Nanobody design against a bacterial riboflavin-pathway deaminase/reductase

The starting design is a 123-residue nanobody modelled against diaminohydroxyphosphoribosylaminopyrimidine deaminase / 5-amino-6-(5-phosphoribosylamino)uracil reductase from Pseudomonadota, possibly a single domain of it.

Target: MSFRPSRRRDRRMMGRAHSLARLNHGLTGINPSVGCIILDSDGHVVGAGVTGLGGRPHAEEVALDEAGAAARGGTAYVTLEPCRERSQGGKSCSVKLLEAGIARVVCAIDDPHPVANGGIRALRDAGIEVRIGLGQRESRRLYRKFFASLL

Starting nanobody: QVQLVESGGGLVQAGGSLRLSCAASGAISDNPVFTWFRQAPGKEREFVAAVSRDIDIATYLPSVKGRFTISRDNAKNTVYLQMSSLKPEDTAVYYCGGDNSSSYFYGNDPDYWGQGTQVTVSS

The predicted pose of the binder on its target:
């Protein structure tokens, strides 16, 4: 069966990513609790993750580790923009998504923090299809205090 | 208003098992997150496990992972904590907490919680 993105499936998967994010909300230290769902190229869920207690590992890392090679050609749903760069070095989540062969990212909201922002642009520059804004209202509510810390 | 009632606590020998229940009633949101916490005497309340209504993924405190299993019965709005291989350090009052999906709580400060159920693990 060929996989085709659909608005209904995207909405359902982002809802599940938000449910994951809520599990650890407030328990991830200075990092926001992010949810990530990965579909394979056939549209089956092959990975799911939430930001670990204390802030690590990142949701994308958890989901990609579970998905393994099945992530190739797949779609990742994330409740917050994958980070472009890490302040401490190492690979960012946007780089990890790219290296895993993810073809499409659905992101609920961009990250306004200077160090973390630009992940959407980096993914698009690498040829990954990016949809942003689906579930934005929910992420804005979830990350209200995290975004307030930028002021 | 939502009410949470914990039950199933008791005294058990180390290595034993208990199943805690958390029955939710009242104006429960469409997709609540239910969380188990525990508090031992003289210690801060500690996250144990969480699950939401609409996914089969749970999160666990590392020291209980593999020994405790959180589950839910959505038809009954009830959440369970199956505790196995219990250790004396698991002794605590166990609380069930939940969120109203519109008002996000932080970790140890749920929108609702019950009065707790005592679990005592003897050596």
């Amino acid at each position: 069966m060929s996989f085709r993105p659909s608005r209904r499936r995207d909405r359902r998967m982002m809802g599940r990513a938000h449910s994951l994010a809520r599990l650890n909300h407030g328990l991830t230290g200075i990092n926001p609790s992010v949810g990530c769902i990965i579909l394979d190229s056939d549209g089956h869920v092959v990975g799911a993750g939430v930001t670990g207690l204390g802030g690590r590992p990142h949701a994308e890392e958890v989901a990609l580790d579970e998905a393994g090679a099945a992530a190739r050609g797949g779609t990742a749903y994330v409740t917050l923009e994958p980070c472009r760069e890490r302040s401490q070095g190492g690979k960012s989540c946007s780089v990890k998504l790219l290296e895993a062969g993810i073809a499409r990212v659905v992101c609920a909201i961009d990250d306004p923090h200077p160090v973390a922002n630009g992940g959407i642009r980096a993914l698009r520059d690498a040829g990954i299809e990016v949809r942003i804004g689906l579930g934005q209202r929910e992420s804005r509510r979830l990350y209200r205090k995290f975004f307030a810390s930028l002021l | 208003q939502v009410q949470l009632v914990e039950s199933g606590g008791g005294l058990v020998q180390a290595g034993g098992s208990l199943r805690l229940s958390c029955a939710a009633s009242g104006a429960i949101s469409d997709n609540p997150v239910f969380t188990w916490f525990r508090q031992a005497p003289g210690k801060e309340r500690e996250f144990v496990a969480a699950v939401s209504r609409d996914i089969d993924i749970a999160t666990y405190l590392p020291s209980v992972k593999g020994r405790f299993t959180i589950s839910r019965d959505n038809a009954k709005n009830t959440v369970y904590l199956q505790m196995s291989s219990l250790k004396p350090e698991d002794t605590a009052v166990y609380y069930c907490g939940g969120d109203n999906s519109s008002s996000y709580f932080y970790g140890n400060d749920p929108d609702y919680w019950g009065q707790g159920t005592q679990v005592t693990v003897s050596s």

Numbering is sequential along each chain, without an antibody scheme. All structures and binding effects here are computed estimates, and none is measured.

The nanobody sits across a target helix and the loop that follows it. CDR1 meets target Ser19, Arg22 and Leu23, while CDR2 lies along the helix from Arg16 to Asn24. Framework Phe47 covers target Leu27 and Leu53. In CDR3, Asp99 forms a salt bridge with target Arg22, and Tyr104 and Tyr106 reach a second helix spanning target Glu138 to Lys145. Each candidate carries replacements in the nanobody and is compared with the parent sequence, the best design up to that point.

1. Gly107Ser in CDR3 is predicted to weaken binding greatly. Glycine only grazes the target loop, whereas serine hydrogen-bonds to the backbone of target Leu23 and His25 and packs against Leu27. However, binder Asn31 loses its hydrogen bonds and Asp99 its salt bridge, which may outweigh the local gain.

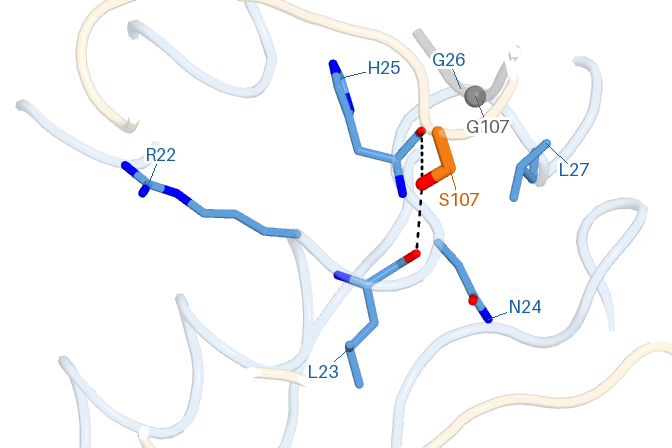
Gly107Ser beside target Leu23, His25 and Leu27, with the old side chain gray, the new one orange and target residues blue. Here and below, any dashes link polar atoms that lie close in one sampled model; only those that persist from model to model count as bonds in the text.

2. With Tyr106Pro, the modelled interface deteriorates sharply. Tyrosine rests on target His25, Gly26 and Lys145, but the candidate cannot be placed reliably. Proline restricts the backbone and lacks an amide hydrogen, so it may distort CDR3.

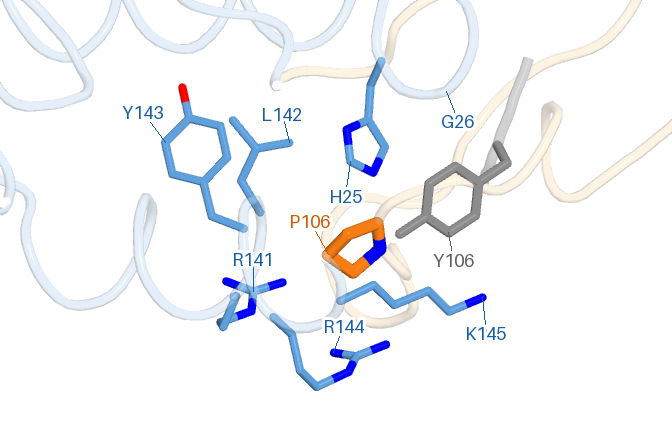
Tyr106Pro laid onto the parent's pose, near target His25, Gly26 and Lys145.

3. Ile55Ala in CDR2 is predicted to weaken binding severely. Isoleucine packs against target Arg16, Ser19 and Leu20, and with alanine no dependable pose emerges. A methyl group is probably too small to cover this stretch of helix.

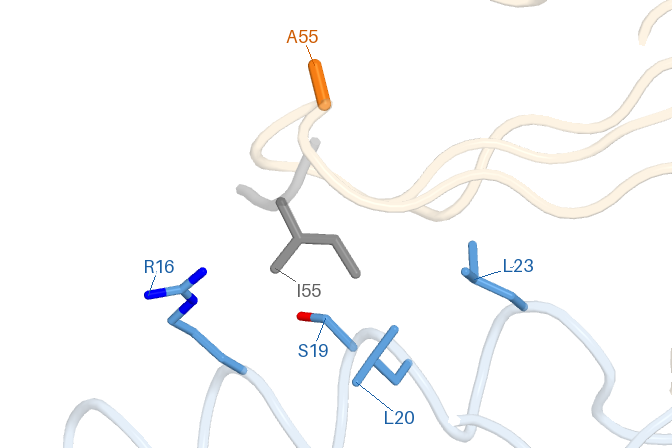
Ile55Ala laid onto the parent's pose, near target Arg16, Ser19 and Leu20.

4. Val51Asn is predicted to weaken binding. Either residue only brushes target Leu23, so the contacts offer no explanation. A polar amide may be a poorer support for the base of CDR2.

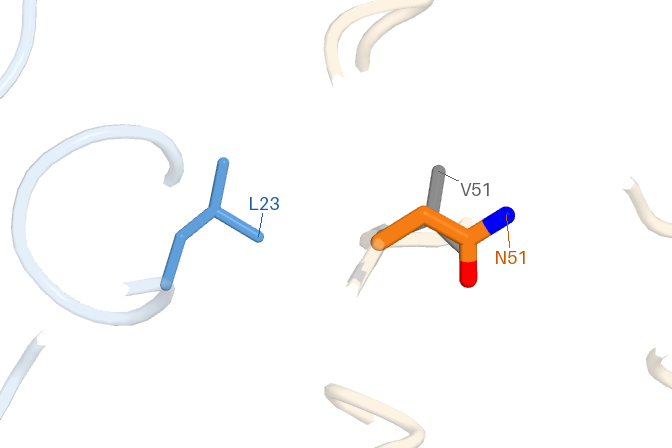
Val51Asn beside target Leu23.

5. Phe105Leu with Tyr106Leu makes the modelled interface deteriorate greatly. In the parent sequence, Phe105 skims target His25 and Tyr106 covers His25, Gly26 and Lys145. The candidate has no trustworthy pose, and neither replacement can be singled out.

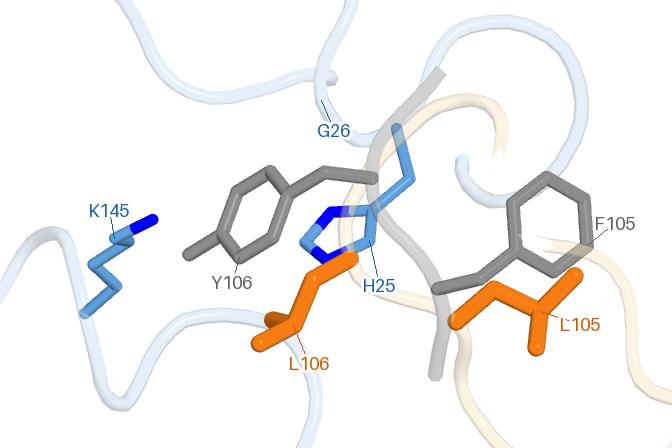
Phe105Leu and Tyr106Leu near target His25, Gly26 and Lys145.

6. Ser101Asp, Tyr104Met and Gly107Gln are together predicted to weaken binding. Position 101 stays peripheral, and glutamine adds backbone hydrogen bonds to target Arg22 and His25. Methionine keeps tyrosine's packing on target Arg22 and Arg141 but loses the Leu142 contact and the hydrogen bond to Glu138. The individual effects cannot be separated.

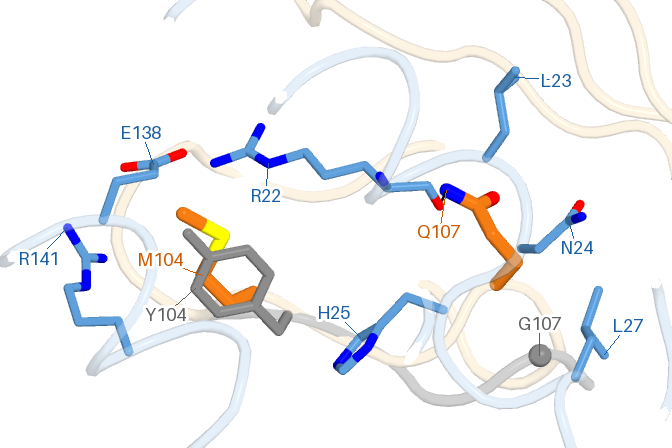
Tyr104Met and Gly107Gln among target Arg22, His25, Glu138 and Arg141.

7. With Pro32Ala and Gly107Ser, the modelled interface improves, and this candidate becomes the parent sequence. Serine again hydrogen-bonds to the backbone of target Leu23 and His25. Binder Asn31 loses its bond to target Ser19, but this time the Asp99 salt bridge survives. Position 32 hardly meets target Arg22 before or after, yet it is the only difference from candidate 1. Removing proline may let CDR1 accommodate the new CDR3 contacts.

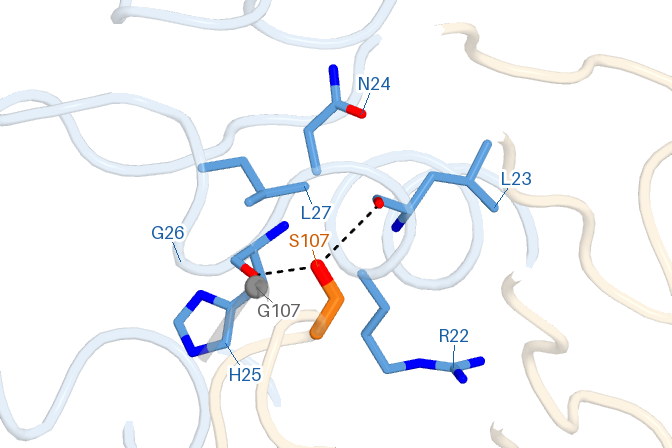
Gly107Ser beside target Leu23, Asn24 and His25.

8. Ala50Val, Ser101Trp and Ser107Val are predicted to weaken binding substantially. Val50 and Trp101 add packing on target Leu23 and Arg22, respectively. Val107 packs on the target loop but has no hydroxyl to bond with its backbone. Binder Asn31 and Val33 also lose contacts, suggesting that the combined bulk displaces CDR1.

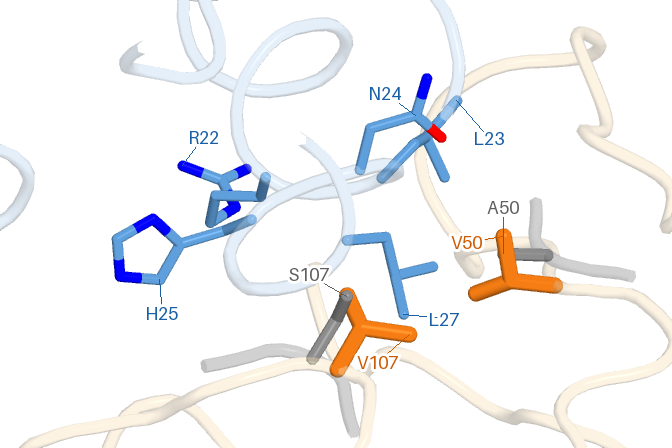
Ala50Val and Ser107Val near target Leu23, His25 and Leu27.

9. Ser52Ala is predicted to strengthen binding and is carried forward. Both side chains make only glancing contact with target Ser19 and Leu23, but binder Ala50 and Ile55 now pack on Leu23. Dropping the hydroxyl may let CDR2 settle closer to this nonpolar patch.

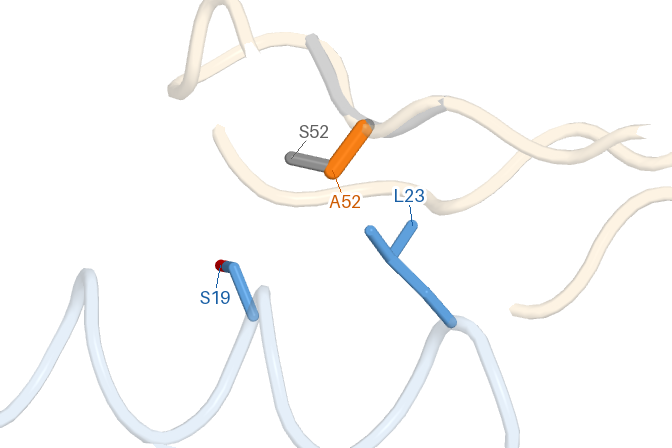
Ser52Ala beside target Ser19 and Leu23.

10. Ile57Val, Ser101Gly and Phe105Gly improve the modelled interface, giving a new parent sequence. Valine keeps target Leu20 and releases Ala48, while the glycines replace side chains that scarcely meet the target. Binder Asp54 gains packing and a backbone hydrogen bond at target Arg16. Ile55 reaches target Ile37, although it leaves Ser19 and the newly gained Leu23 packing is lost. Smaller side chains may allow a better seating, but no single replacement can take the credit.

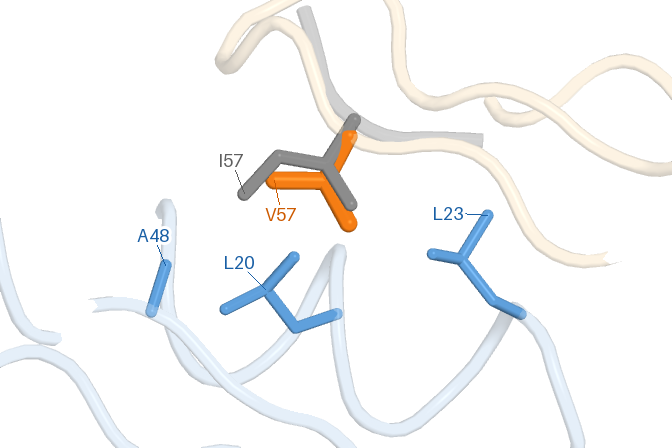
Ile57Val near target Leu20, Leu23 and Ala48.

11. The modelled interface deteriorates with Asp54Trp, Gly105Asn and Tyr106Leu. Tryptophan still hydrogen-bonds to target Arg16 and Ser19 and spreads onto Leu20, Ile37 and Val45. Asn105 stays marginal, and Leu106 trades target His25 and Gly26 for Arg22. Binder Ile55 loses target Arg16 and Leu20, so the large ring may be crowding out its neighbour.

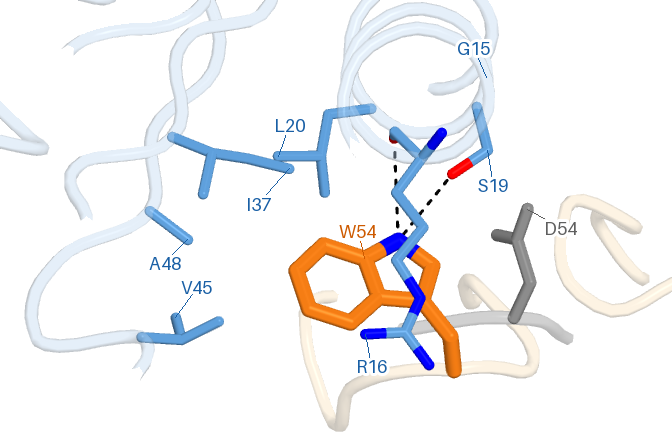
Asp54Trp among target Arg16, Ser19, Leu20, Ile37 and Val45.

12. Val33Thr with Tyr106Ala leaves predicted binding about the same, and the parent sequence stands. Threonine, similar in shape to valine, keeps target Leu23 and exchanges Arg22 for Ser19. Alanine gives up most of the contact with target His25 and Gly26, suggesting that the ring is dispensable in this background.

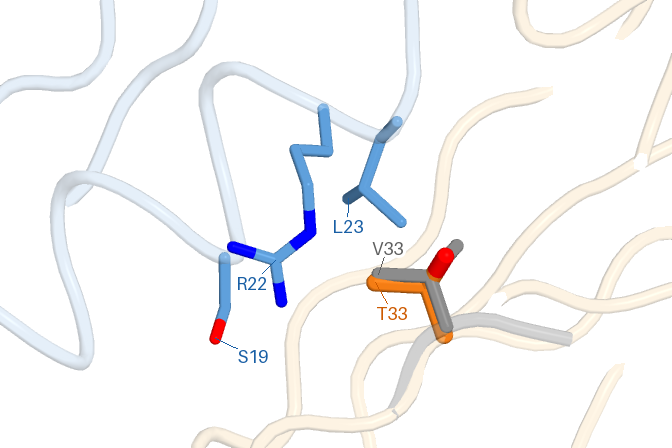
Val33Thr beside target Ser19, Arg22 and Leu23.

13. Asn31His with Asp99Asn is predicted to weaken binding. Histidine preserves the backbone hydrogen bond to target Arg22. Neutral Asn99 loses the salt bridge to that arginine and finds no stable partner, and binder Val33 also slips off it. The missing charge is the likely cause, although it is not tested alone.

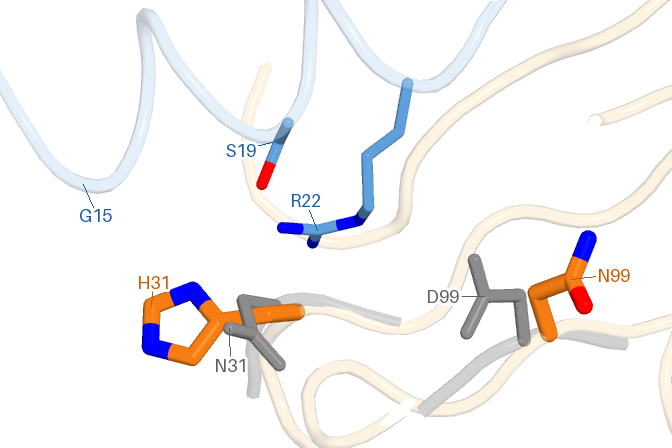
Asn31His and Asp99Asn near target Ser19 and Arg22.

14. Under Tyr104Glu the modelled interface holds level, and the replacement is not kept. Tyrosine's packing on target Arg22, Glu138, Arg141 and Leu142 goes, along with a backbone hydrogen bond to His25. Glutamate instead forms a salt bridge with target Arg144, and binder Ser103 gains a backbone hydrogen bond to Arg141. Charge pairing appears to make up for the lost ring.

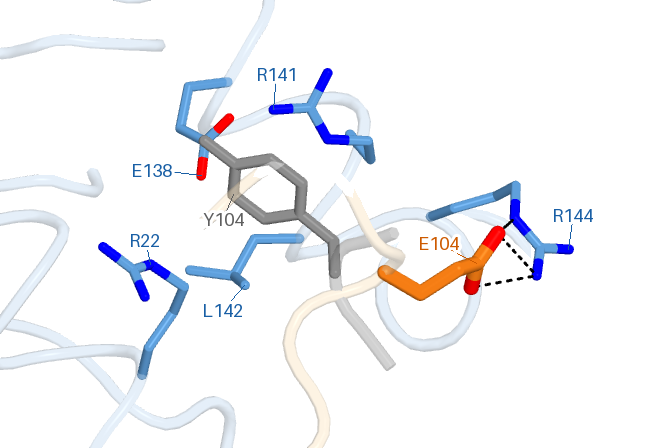
Tyr104Glu among target Arg22, Glu138, Arg141, Leu142 and Arg144.

15. Tyr106Phe makes little difference to predicted binding and is set aside. Phenylalanine lies on target His25 and Gly26 as tyrosine does, so the hydroxyl seems to add little.

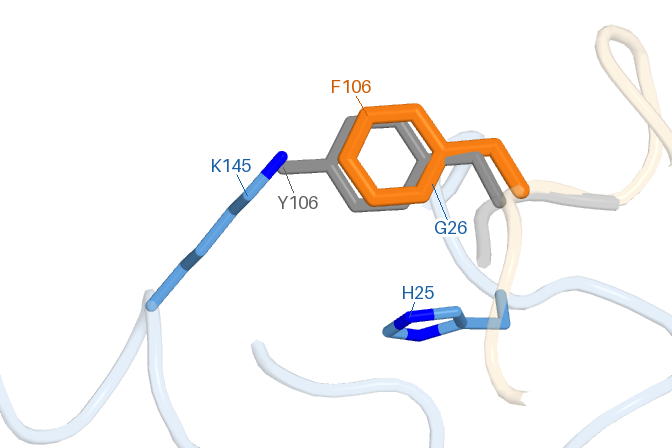
Tyr106Phe beside target His25 and Gly26.

16. Tyr106Leu also leaves predicted binding essentially unchanged, and the parent sequence stays. Leucine only grazes target His25 and Gly26, where tyrosine packs. This tolerance suggests that the setbacks in candidates 5 and 11 involve their other replacements or, for candidate 5, the earlier background.

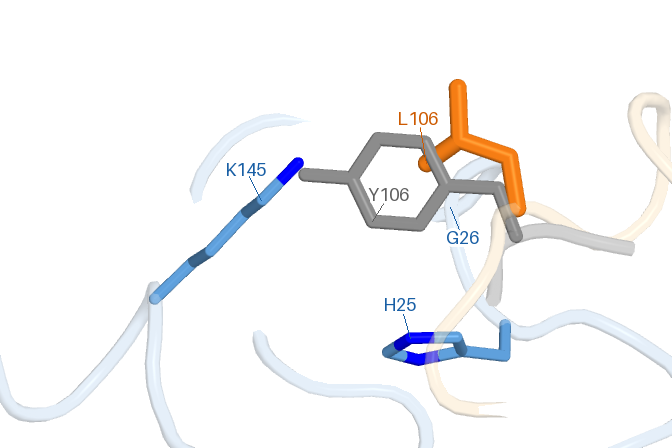
Tyr106Leu beside target His25 and Gly26.

The best design is candidate 10, carrying Pro32Ala, Ser52Ala, Ile57Val, Ser101Gly, Phe105Gly and Gly107Ser. Its interface is confidently modelled, and it is predicted to bind far better than the starting design.

Final nanobody: QVQLVESGGGLVQAGGSLRLSCAASGAISDNAVFTWFRQAPGKEREFVAAVARDIDVATYLPSVKGRFTISRDNAKNTVYLQMSSLKPEDTAVYYCGGDNGSSYGYSNDPDYWGQGTQVTVSS

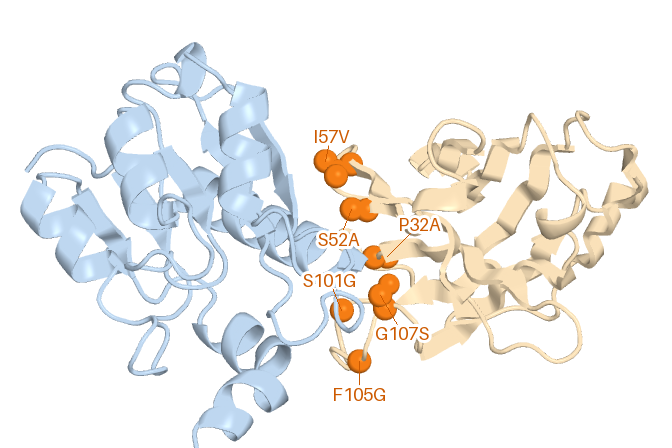
The final complex, with the target pale blue, the binder pale orange and side chains that differ from the start as orange spheres.

Against this target, the predictions favor nonpolar coverage of the helix face around Leu20 and Leu23, supported by polar contacts. On the binder, that means a substantial hydrophobic side chain at Ile55, accompanied by Val33 and Val57, with Phe47 covering target Leu27 and Leu53. Asp54 and Thr59 hydrogen-bond to target Ser19 and Asn24, and an acid at position 99 appears useful opposite target Arg22. Ser107 bonds to the target loop's backbone, but is favored only alongside Pro32Ala.

The predictions also favor alanine at binder position 52 and, as a set, smaller residues at 57, 101 and 105. In the final background, position 104 accepts tyrosine or glutamate, and 106 accepts aromatic or aliphatic residues. The changes to avoid are shrinking Ile55 to alanine, asparagine at 51 and proline at 106, and probably also neutralizing Asp99 or adding bulk that pushes established contacts away.